The site on this DUF4352 domain-containing protein from Pontibacter posed a mixed chemical problem. It lay mostly on β-strands, where positively charged arginines stood among aromatic rings, a leucine and glycines that left the backbone exposed. A binder had to cover the nonpolar patches without stranding the charges and polar groups beside them.

The target sequence: MKTKLTLTCAIAALAALASCGKKDEVAPKPIAVDKTVEFKVFASKDYSKSYQADDEVRIYLSIRRRNKKTLESTVVFDTTFYKKLKELPLESNPITINKKISNVIVEDEWVDIGSGARVGGFGYGGTQPFPEDETVKSIEVEW

The starting nanobody: DVQLVESGGGLVQPGGSLRLSCAASESMFEFQPMAWYRQGPGEQRELVAVIDPDGVANYADSVKGRFTISRDNAKNMVYLLMSNLRPEDTAVYYCNRDGVGPWGQGTQVTVSS

Modelled complex:
Amino acid sequence: MKTKLTLTCAIAALAALASCGKKDEVAPKPIAVDKTVEFKVFASKDYSKSYQADDEVRIYLSIRRRNKKTLESTVVFDTTFYKKLKELPLESNPITINKKISNVIVEDEWVDIGSGARVGGFGYGGTQPFPEDETVKSIEVEW
Amino acid sequence: DVQLVESGGGLVQPGGSLRLSCAASESMFEFQPMAWYRQGPGEQRELVAVIDPDGVANYADSVKGRFTISRDNAKNMVYLLMSNLRPEDTAVYYCNRDGVGPWGQGTQVTVSS
């Protein structure tokens, strides 16, 4: 009695084995895209006649790739530089720094963009993610 | 250049707590993400926690709910409050600019009965 059901289960097992034969299923390839960060650094006003004309602004710019699983990062770009306020151009002709990040795999990582400015004890700054659906991101650093 | 000085390590029993401190000498500290790493015996250095300049923290899965990273931008300090410590937390702990050298000497945490 049970032996006859065993033969029936063998036929069903063959059908199940055919269904389980999908070993060659292709995993989706991660999409790699190039991204560009454009930093624009400028003054909110002409400081050349200001009592602050000779004050120094310290500018910090950074780009990091950050792994979504481990949170570890790799530095793409990290710089600090100084300008006297009188030397900082207006928005119409900003200091422009372009950086390309090649082969970003948005499923595995994201790009963190850092920027900041300080004069004496006053400053601002932070980090923000590069939007995953964009390939160019413009970052303004205004004093 | 940048100097980072870790402190607050020691010997503690399982279930205990420690607070690690990191003093940074860099004047641009307030703009930089900061992180704690650890390296156990014979292991690679691994990220434990990261905190961005705005105070948003992220944690490795192994320490979530037990460790808290914080920062004081006015004092150029980063902290790691470690609670409910386990023997596997035994390591040298390093504070760092989110993986950017140089590295300090670290502070030893030993969790043992």
């Amino acid at each position: 009695m049970k032996t006859k059901l065993t033969l029936t289960c063998a036929i069903a097992a063959l059908a199940a084995l055919a269904s389980c034969g999908k070993k060659d299923e292709v995993a989706p390839k991660p999409i790699a895209v190039d991204k560009t960060v454009e930093f624009k650094v400028f003054a909110s006003k002409d400081y050349s006649k200001s009592y602050q004309a000779d004050d120094e602004v310290r500018i910090y710019l950074s780009i990091r790739r950050r792994n979504k699983k481990t949170l570890e990062s790799t530095v793409v770009f990290d710089t600090t530089f100084y300008k006297k306020l009188k030397e900082l151009p207006l928005e119409s002709n900003p200091i422009t720094i372009n950086k390309k990040i090649s082969n970003v795999i948005v499923e595995d990582e994201w790009v963190d963009i850092g920027s900041g400015a300080r004069v004496g004890g006053f400053g601002y700054g932070g980090t923000q993610p590069f939007p995953e659906d964009e390939t160019v991101k413009s970052i303004e650093v205004e004093w | 250049d940048v100097q980072l000085v870790e402190s607050g390590g020691g010997l503690v029993q399982p279930g205990g707590s420690l607070r690690l401190s990191c003093a940074a000498s860099e004047s641009m500290f307030e703009f930089q993400p900061m992180a704690w790493y650890r390296q156990g015996p014979g292991e690679q250095r691994e990220l434990v926690a990261v905190i961005d300049p705005d105070g948003v923290a992220n944690y490795a899965d192994s320490v979530k709910g037990r460790f808290t990273i914080s920062r004081d931008n006015a004092k150029n300090m980063v902290y790691l409050l470690m609670s409910n410590l386990r023997p596997e937390d035994t390591a040298v702990y390093y504070c760092n600019r989110d993986g950017v050298g140089p590295w300090g000497q670290g502070t030893q945490v030993t969790v043992s009965s």

Residues are numbered sequentially along each chain, not by an antibody scheme. Every structure and every effect on binding described here was a computed prediction, not a measurement. Each mutant was built on the best design so far, called the baseline, and compared with it.

The first mutant carried P33V, in the binder's CDR1, where the proline had rested against the target's R64. With valine in place, the binder was predicted to hold the target more loosely, and the baseline stayed. No reliable pose emerged. Valine is similar in size to proline but does not restrain the backbone in the same way, so the loop may have lost a useful shape.

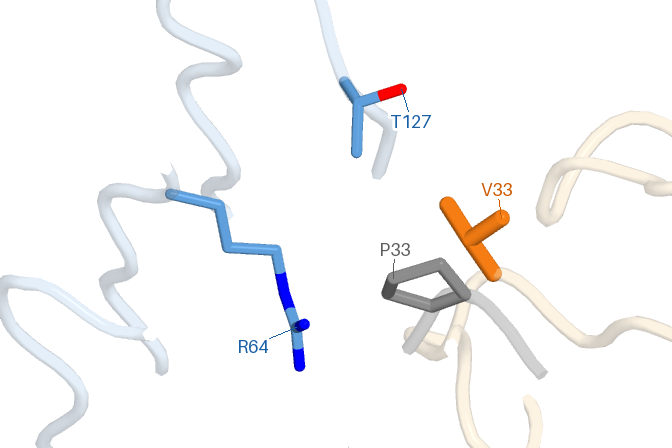
P33V beside target residues R64 and T127, with the old side chain gray, the new one orange and the target's residues blue, as in all the close-ups. Here and below, any dashes link polar atoms that lie close in one sampled model; only those that persist from model to model count as bonds in the text.

M28F+Q32F put aromatic rings at two CDR1 positions, where M28 had touched the target's R58 and Q32 its Y60. The predicted outcome against the baseline was a loss, and the pair was dropped. The mutant could not be placed with confidence. The rings may have been too bulky, but neither could be blamed alone.

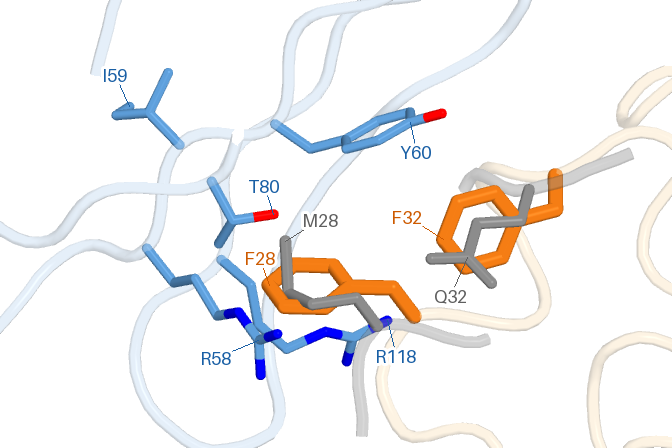
M28F+Q32F with target residues R58, Y60 and T80.

P53T replaced a CDR2 proline that lay over the target's G126 and T127. Following this substitution, the modelled complex showed impaired binding, and the proline was kept. The pose was uncertain. A compact, rigid ring plausibly suited this flat stretch of strand better than a branched, polar side chain.

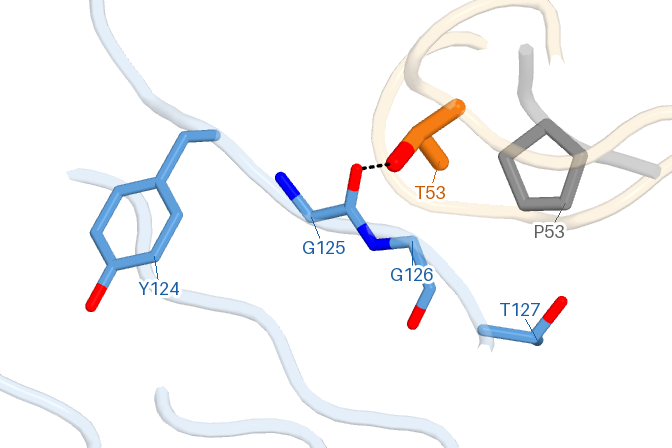
P53T with the target strand from Y124 to T127.

F31R changed a CDR1 phenylalanine nestled among the target's Y60, G116, A117, Y124 and G125. It greatly weakened predicted binding and was discarded. No dependable pose was found. Glycine and alanine leave room for a flat ring to lie close to the sheet, and arginine probably sacrificed that fit while bringing positive charge to an already basic surface.

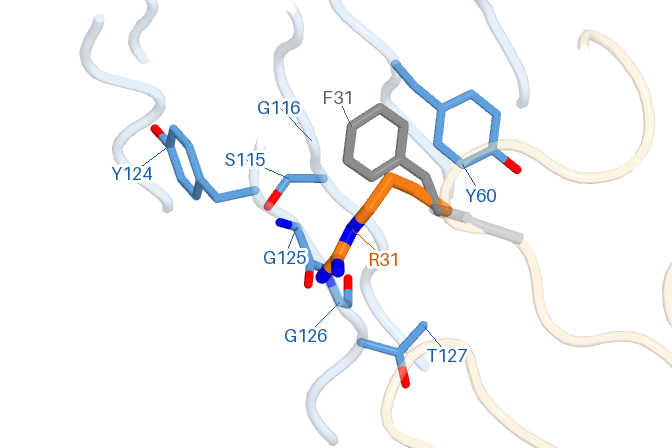
F31R, laid onto the baseline's pose, with target residues including Y60, G116, Y124 and G125.

N58Y enlarged a CDR2 residue that had touched the target's L71. With tyrosine there, the binder was predicted to hold the target more tightly, and this mutant became the baseline. The binder's Y58 kept the contact with L71 and also reached the target's W110. The ring probably covered these hydrophobic side chains better than a short amide could.

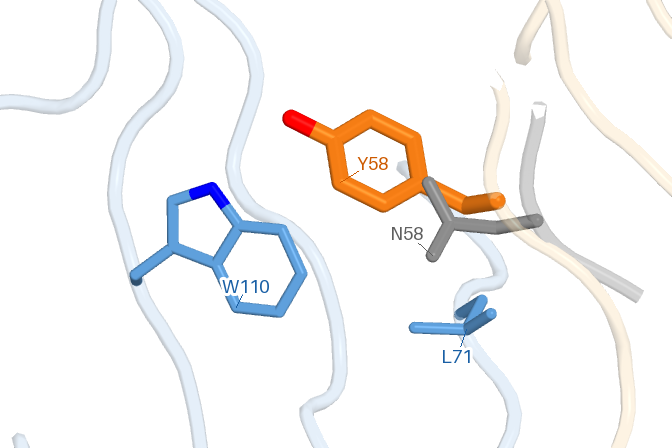
N58Y with target residues L71 and W110.

D98Y altered a CDR3 aspartate that formed salt bridges with the target's R64 and R66 and a hydrogen bond with its S73. The computed outcome was a wash, so D98 stayed. Tyrosine gave up the salt bridges but leaned on R66 and made a backbone hydrogen bond with S73. The pose also shifted: the binder's M28, F31 and Y37 gained contacts with the target's T80, R58 and L71, respectively, while F31 left the target's G125, Q32 its Y60 and L47 its L71. The new packing may have offset the lost charge pairing.

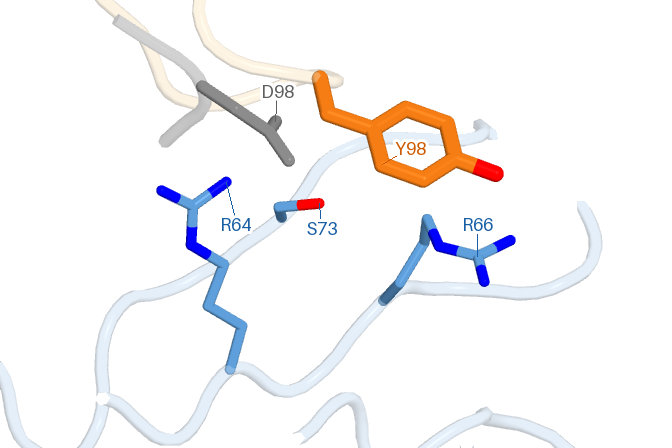
D98Y with target residues R64, R66 and S73.

M28V+F31Y returned to CDR1. In the baseline, M28 touched the target's R58 and Y60, and F31 lay in the patch around its Y60, G116 and A117. Following the pair, the complex showed severely impaired binding in the prediction, and neither was kept. No pose could be trusted. The tyrosine hydroxyl may have lacked room, or valine may have been too short, but the effects could not be separated.

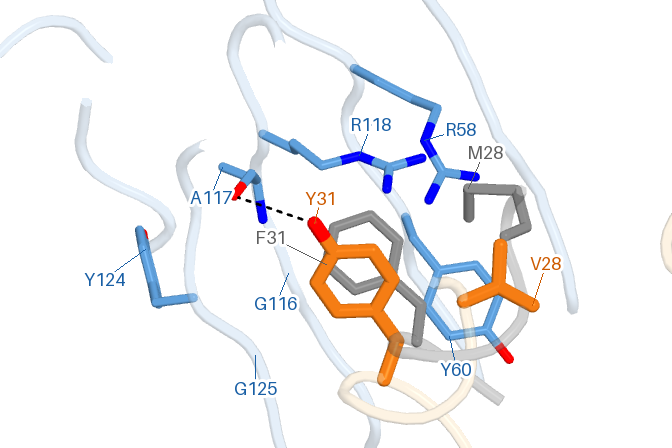
M28V+F31Y with target residues including R58, Y60, G116 and A117.

P53T was then tried on the baseline containing Y58, where the proline still met the target's G126 and T127. It sharply weakened predicted binding and was set aside. Again the binder had no convincing placement. The same direction of change in two backgrounds supported the idea that proline's shape or rigidity mattered here.

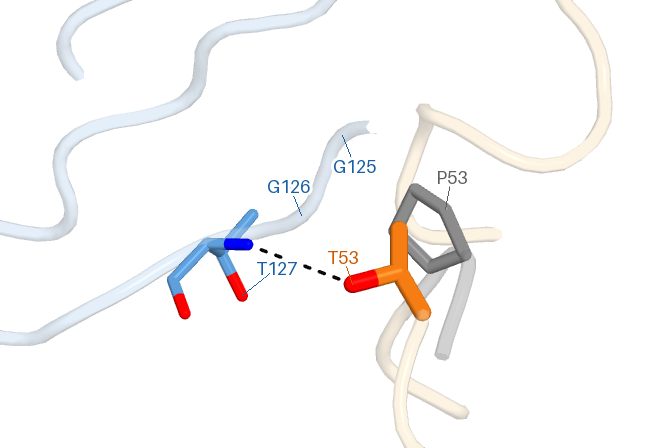
P53T with target residues G125, G126 and T127.

M28D+D54N added a negative charge to CDR1 and removed one from CDR2. M28 had lain against the target's R58 and Y60, while D54 had made no steady contact. With both in place, the binder was predicted to hold the target far more tightly, and this became the baseline. D28 hydrogen-bonded to the target's T80, and N54 to the backbone of its G125. The binder's S27 gained a backbone hydrogen bond with the target's R58, while F31 lost touch with G125. Aspartate may have suited the basic surroundings, and asparagine can donate a hydrogen bond where aspartate cannot, but this mutant did not show how the credit divided.

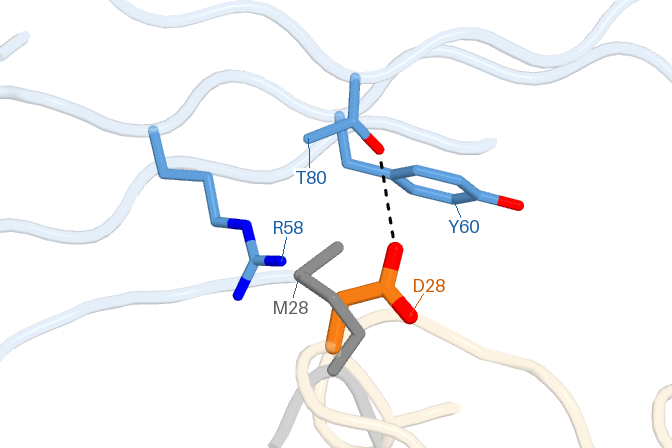
M28D with target residues R58, Y60 and T80.

P33V+D98H changed two binder residues that met the target's R64, with D98 also bonding to its R66 and S73. The predicted outcome was a heavy loss, and the baseline stood. The pose was unresolved. Histidine would not preserve the salt bridges, but P33V had already been unfavorable alone, so the cost of D98H remained unknown.

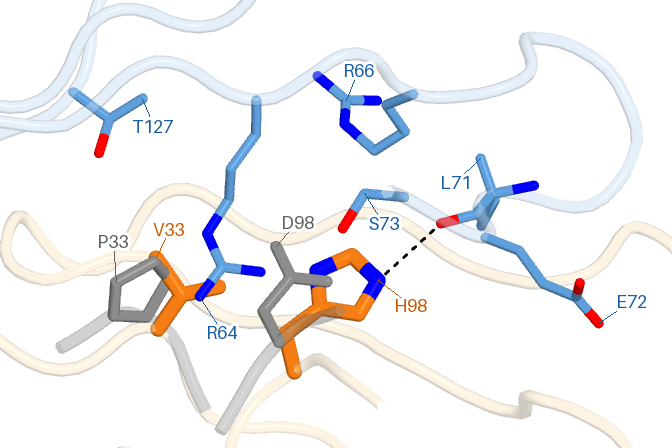
P33V+D98H with target residues including R64, R66 and S73.

N54S+Y58H shrank two CDR2 side chains. N54 had bonded to the backbone of the target's G125, and Y58 now rested on its W110. Following these substitutions, modelled binding was essentially unchanged, and they were not carried forward. S54 only grazed the target's G125 and G126, while H58 touched both L71 and W110. Another ring apparently could serve at binder position 58, and the N54 bond seemed dispensable, although opposing effects could have cancelled.

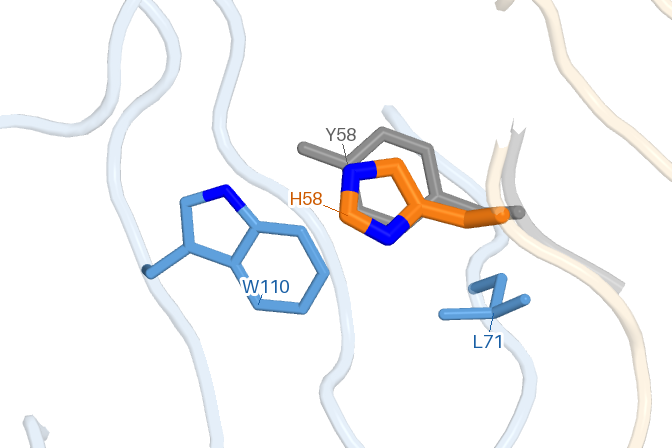
Y58H with target residues L71 and W110.

V50E put an acid into CDR2 at a valine that only brushed the target's R66. It greatly weakened predicted binding, and the valine was retained. No credible pose resulted, and so slight an original contact did not explain the loss. Glutamate may have been partly buried without reaching the arginine, since a nearby opposite charge does not guarantee a salt bridge.

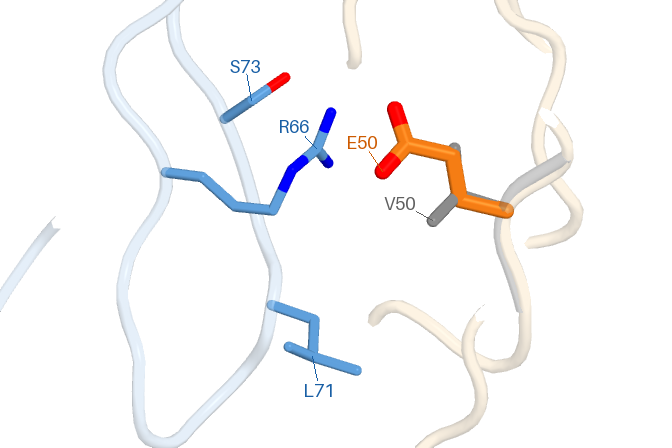
V50E, laid onto the baseline's pose, with target residues R66, L71 and S73.

D52T changed a CDR2 aspartate that hydrogen-bonded to both the side chain and the backbone of the target's T127. With threonine there, the binder was expected to bind about as before, and D52 remained. T52 still touched T127 but made neither bond. The binder's N54, meanwhile, traded its bond to the target's G125 for one to the T127 backbone and touched G126, which may have compensated.

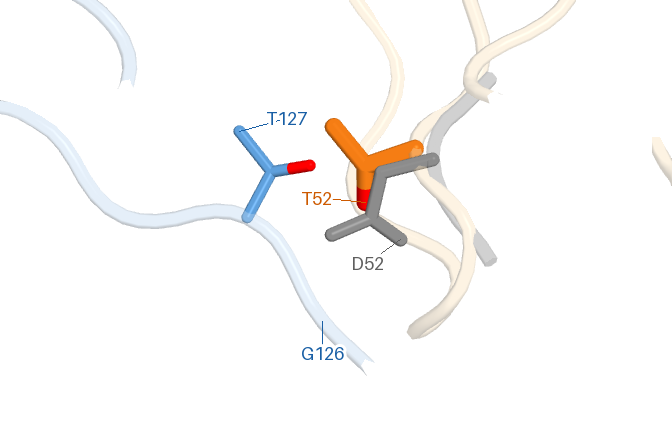
D52T with target residues G126 and T127.

F31Q+D98L changed both CDR1 and CDR3. F31 had contacted the target's R58, Y60, G116, A117 and R118, and D98 its R64, R66 and S73. The computed outcome was a large loss, and the pair was rejected. The mutant had no well-defined pose. Because D98Y had been tolerated, suspicion fell on the missing ring at binder position 31, although leucine might not have compensated as tyrosine apparently did.

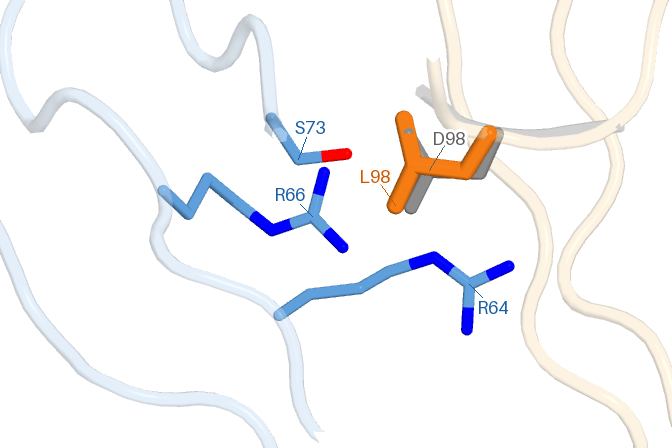
D98L, laid onto the baseline's pose, with target residues R64, R66 and S73.

Q32Y replaced the CDR1 glutamine that both touched and hydrogen-bonded to the target's Y60. Following it, the complex showed about the same predicted binding, and the baseline was unchanged. Y32 stayed against Y60 without the hydrogen bond, and the binder's S27 lost its backbone bond to the target's R58. Contact between the rings may have made up the difference.

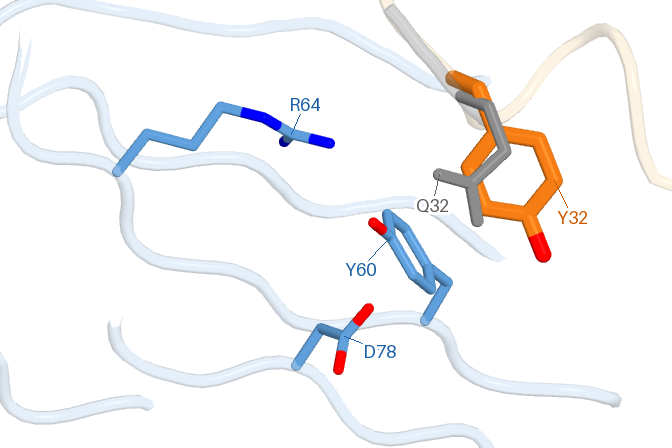
Q32Y with target residues Y60, R64 and D78.

D28F exchanged the CDR1 aspartate bonded to the target's T80 for an aromatic ring. It weakened predicted binding, so D28 was kept. F28 lay against the target's R58 and lacked the T80 bond, and a new salt bridge between the binder's R97 and the target's D78 was evidently not enough to compensate. This suggested that aspartate contributed in its own right, though the comparison was with phenylalanine and not the original methionine.

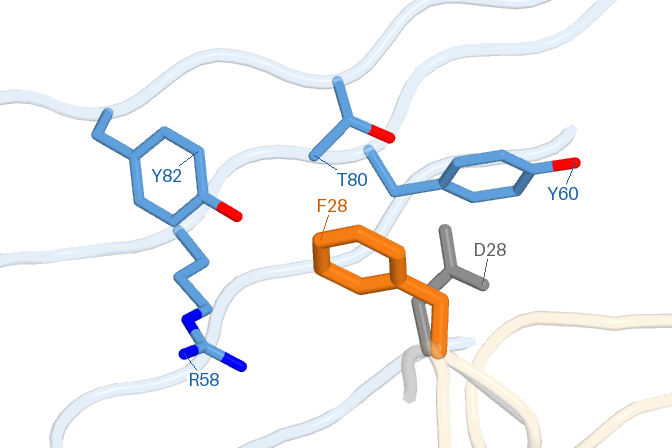
D28F with target residues R58, Y60, T80 and Y82.

The best design overall carried M28D+D54N+N58Y. It was predicted to bind far better than the starting nanobody, with moderate confidence in the modelled interface.

Its sequence: DVQLVESGGGLVQPGGSLRLSCAASESDFEFQPMAWYRQGPGEQRELVAVIDPNGVAYYADSVKGRFTISRDNAKNMVYLLMSNLRPEDTAVYYCNRDGVGPWGQGTQVTVSS

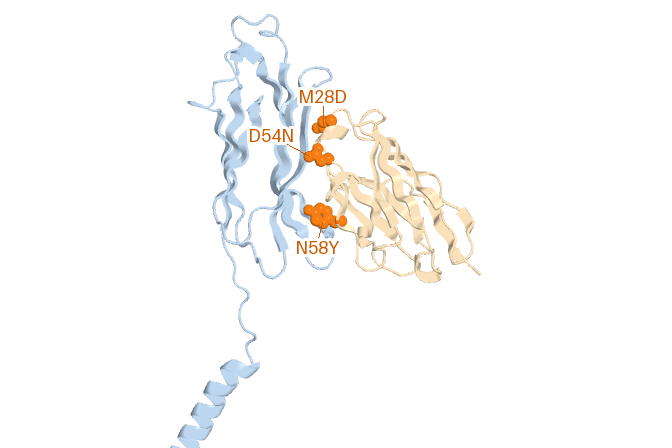
The whole final complex, with the target pale blue, the binder pale orange and the side chains that differ from the start as orange spheres.

For this target, the predictions favored phenylalanine at binder position 31, over the target's Y60, G116 and A117, and a ring at position 58, toward its L71 and W110. They favored aspartate at binder position 28, near the target's T80, and proline over the alternatives tried at 33 and 53, against the target's R64 and its glycine-rich strand. Asparagine at binder position 54 offered that strand a hydrogen bond, though its separate value was never established.

The binder's D98 paired with the target's R64 and R66, D52 with its T127 and Q32 with its Y60, yet each tolerated a replacement without predicted gain or loss. The binder's E30, paired with the target's R118, went untested. The predictions argued against arginine at binder position 31, glutamate at 50, phenylalanine at 28, valine at 33 and threonine at 53, and they urged caution with any change to F31, since every mutant that altered it fared far worse.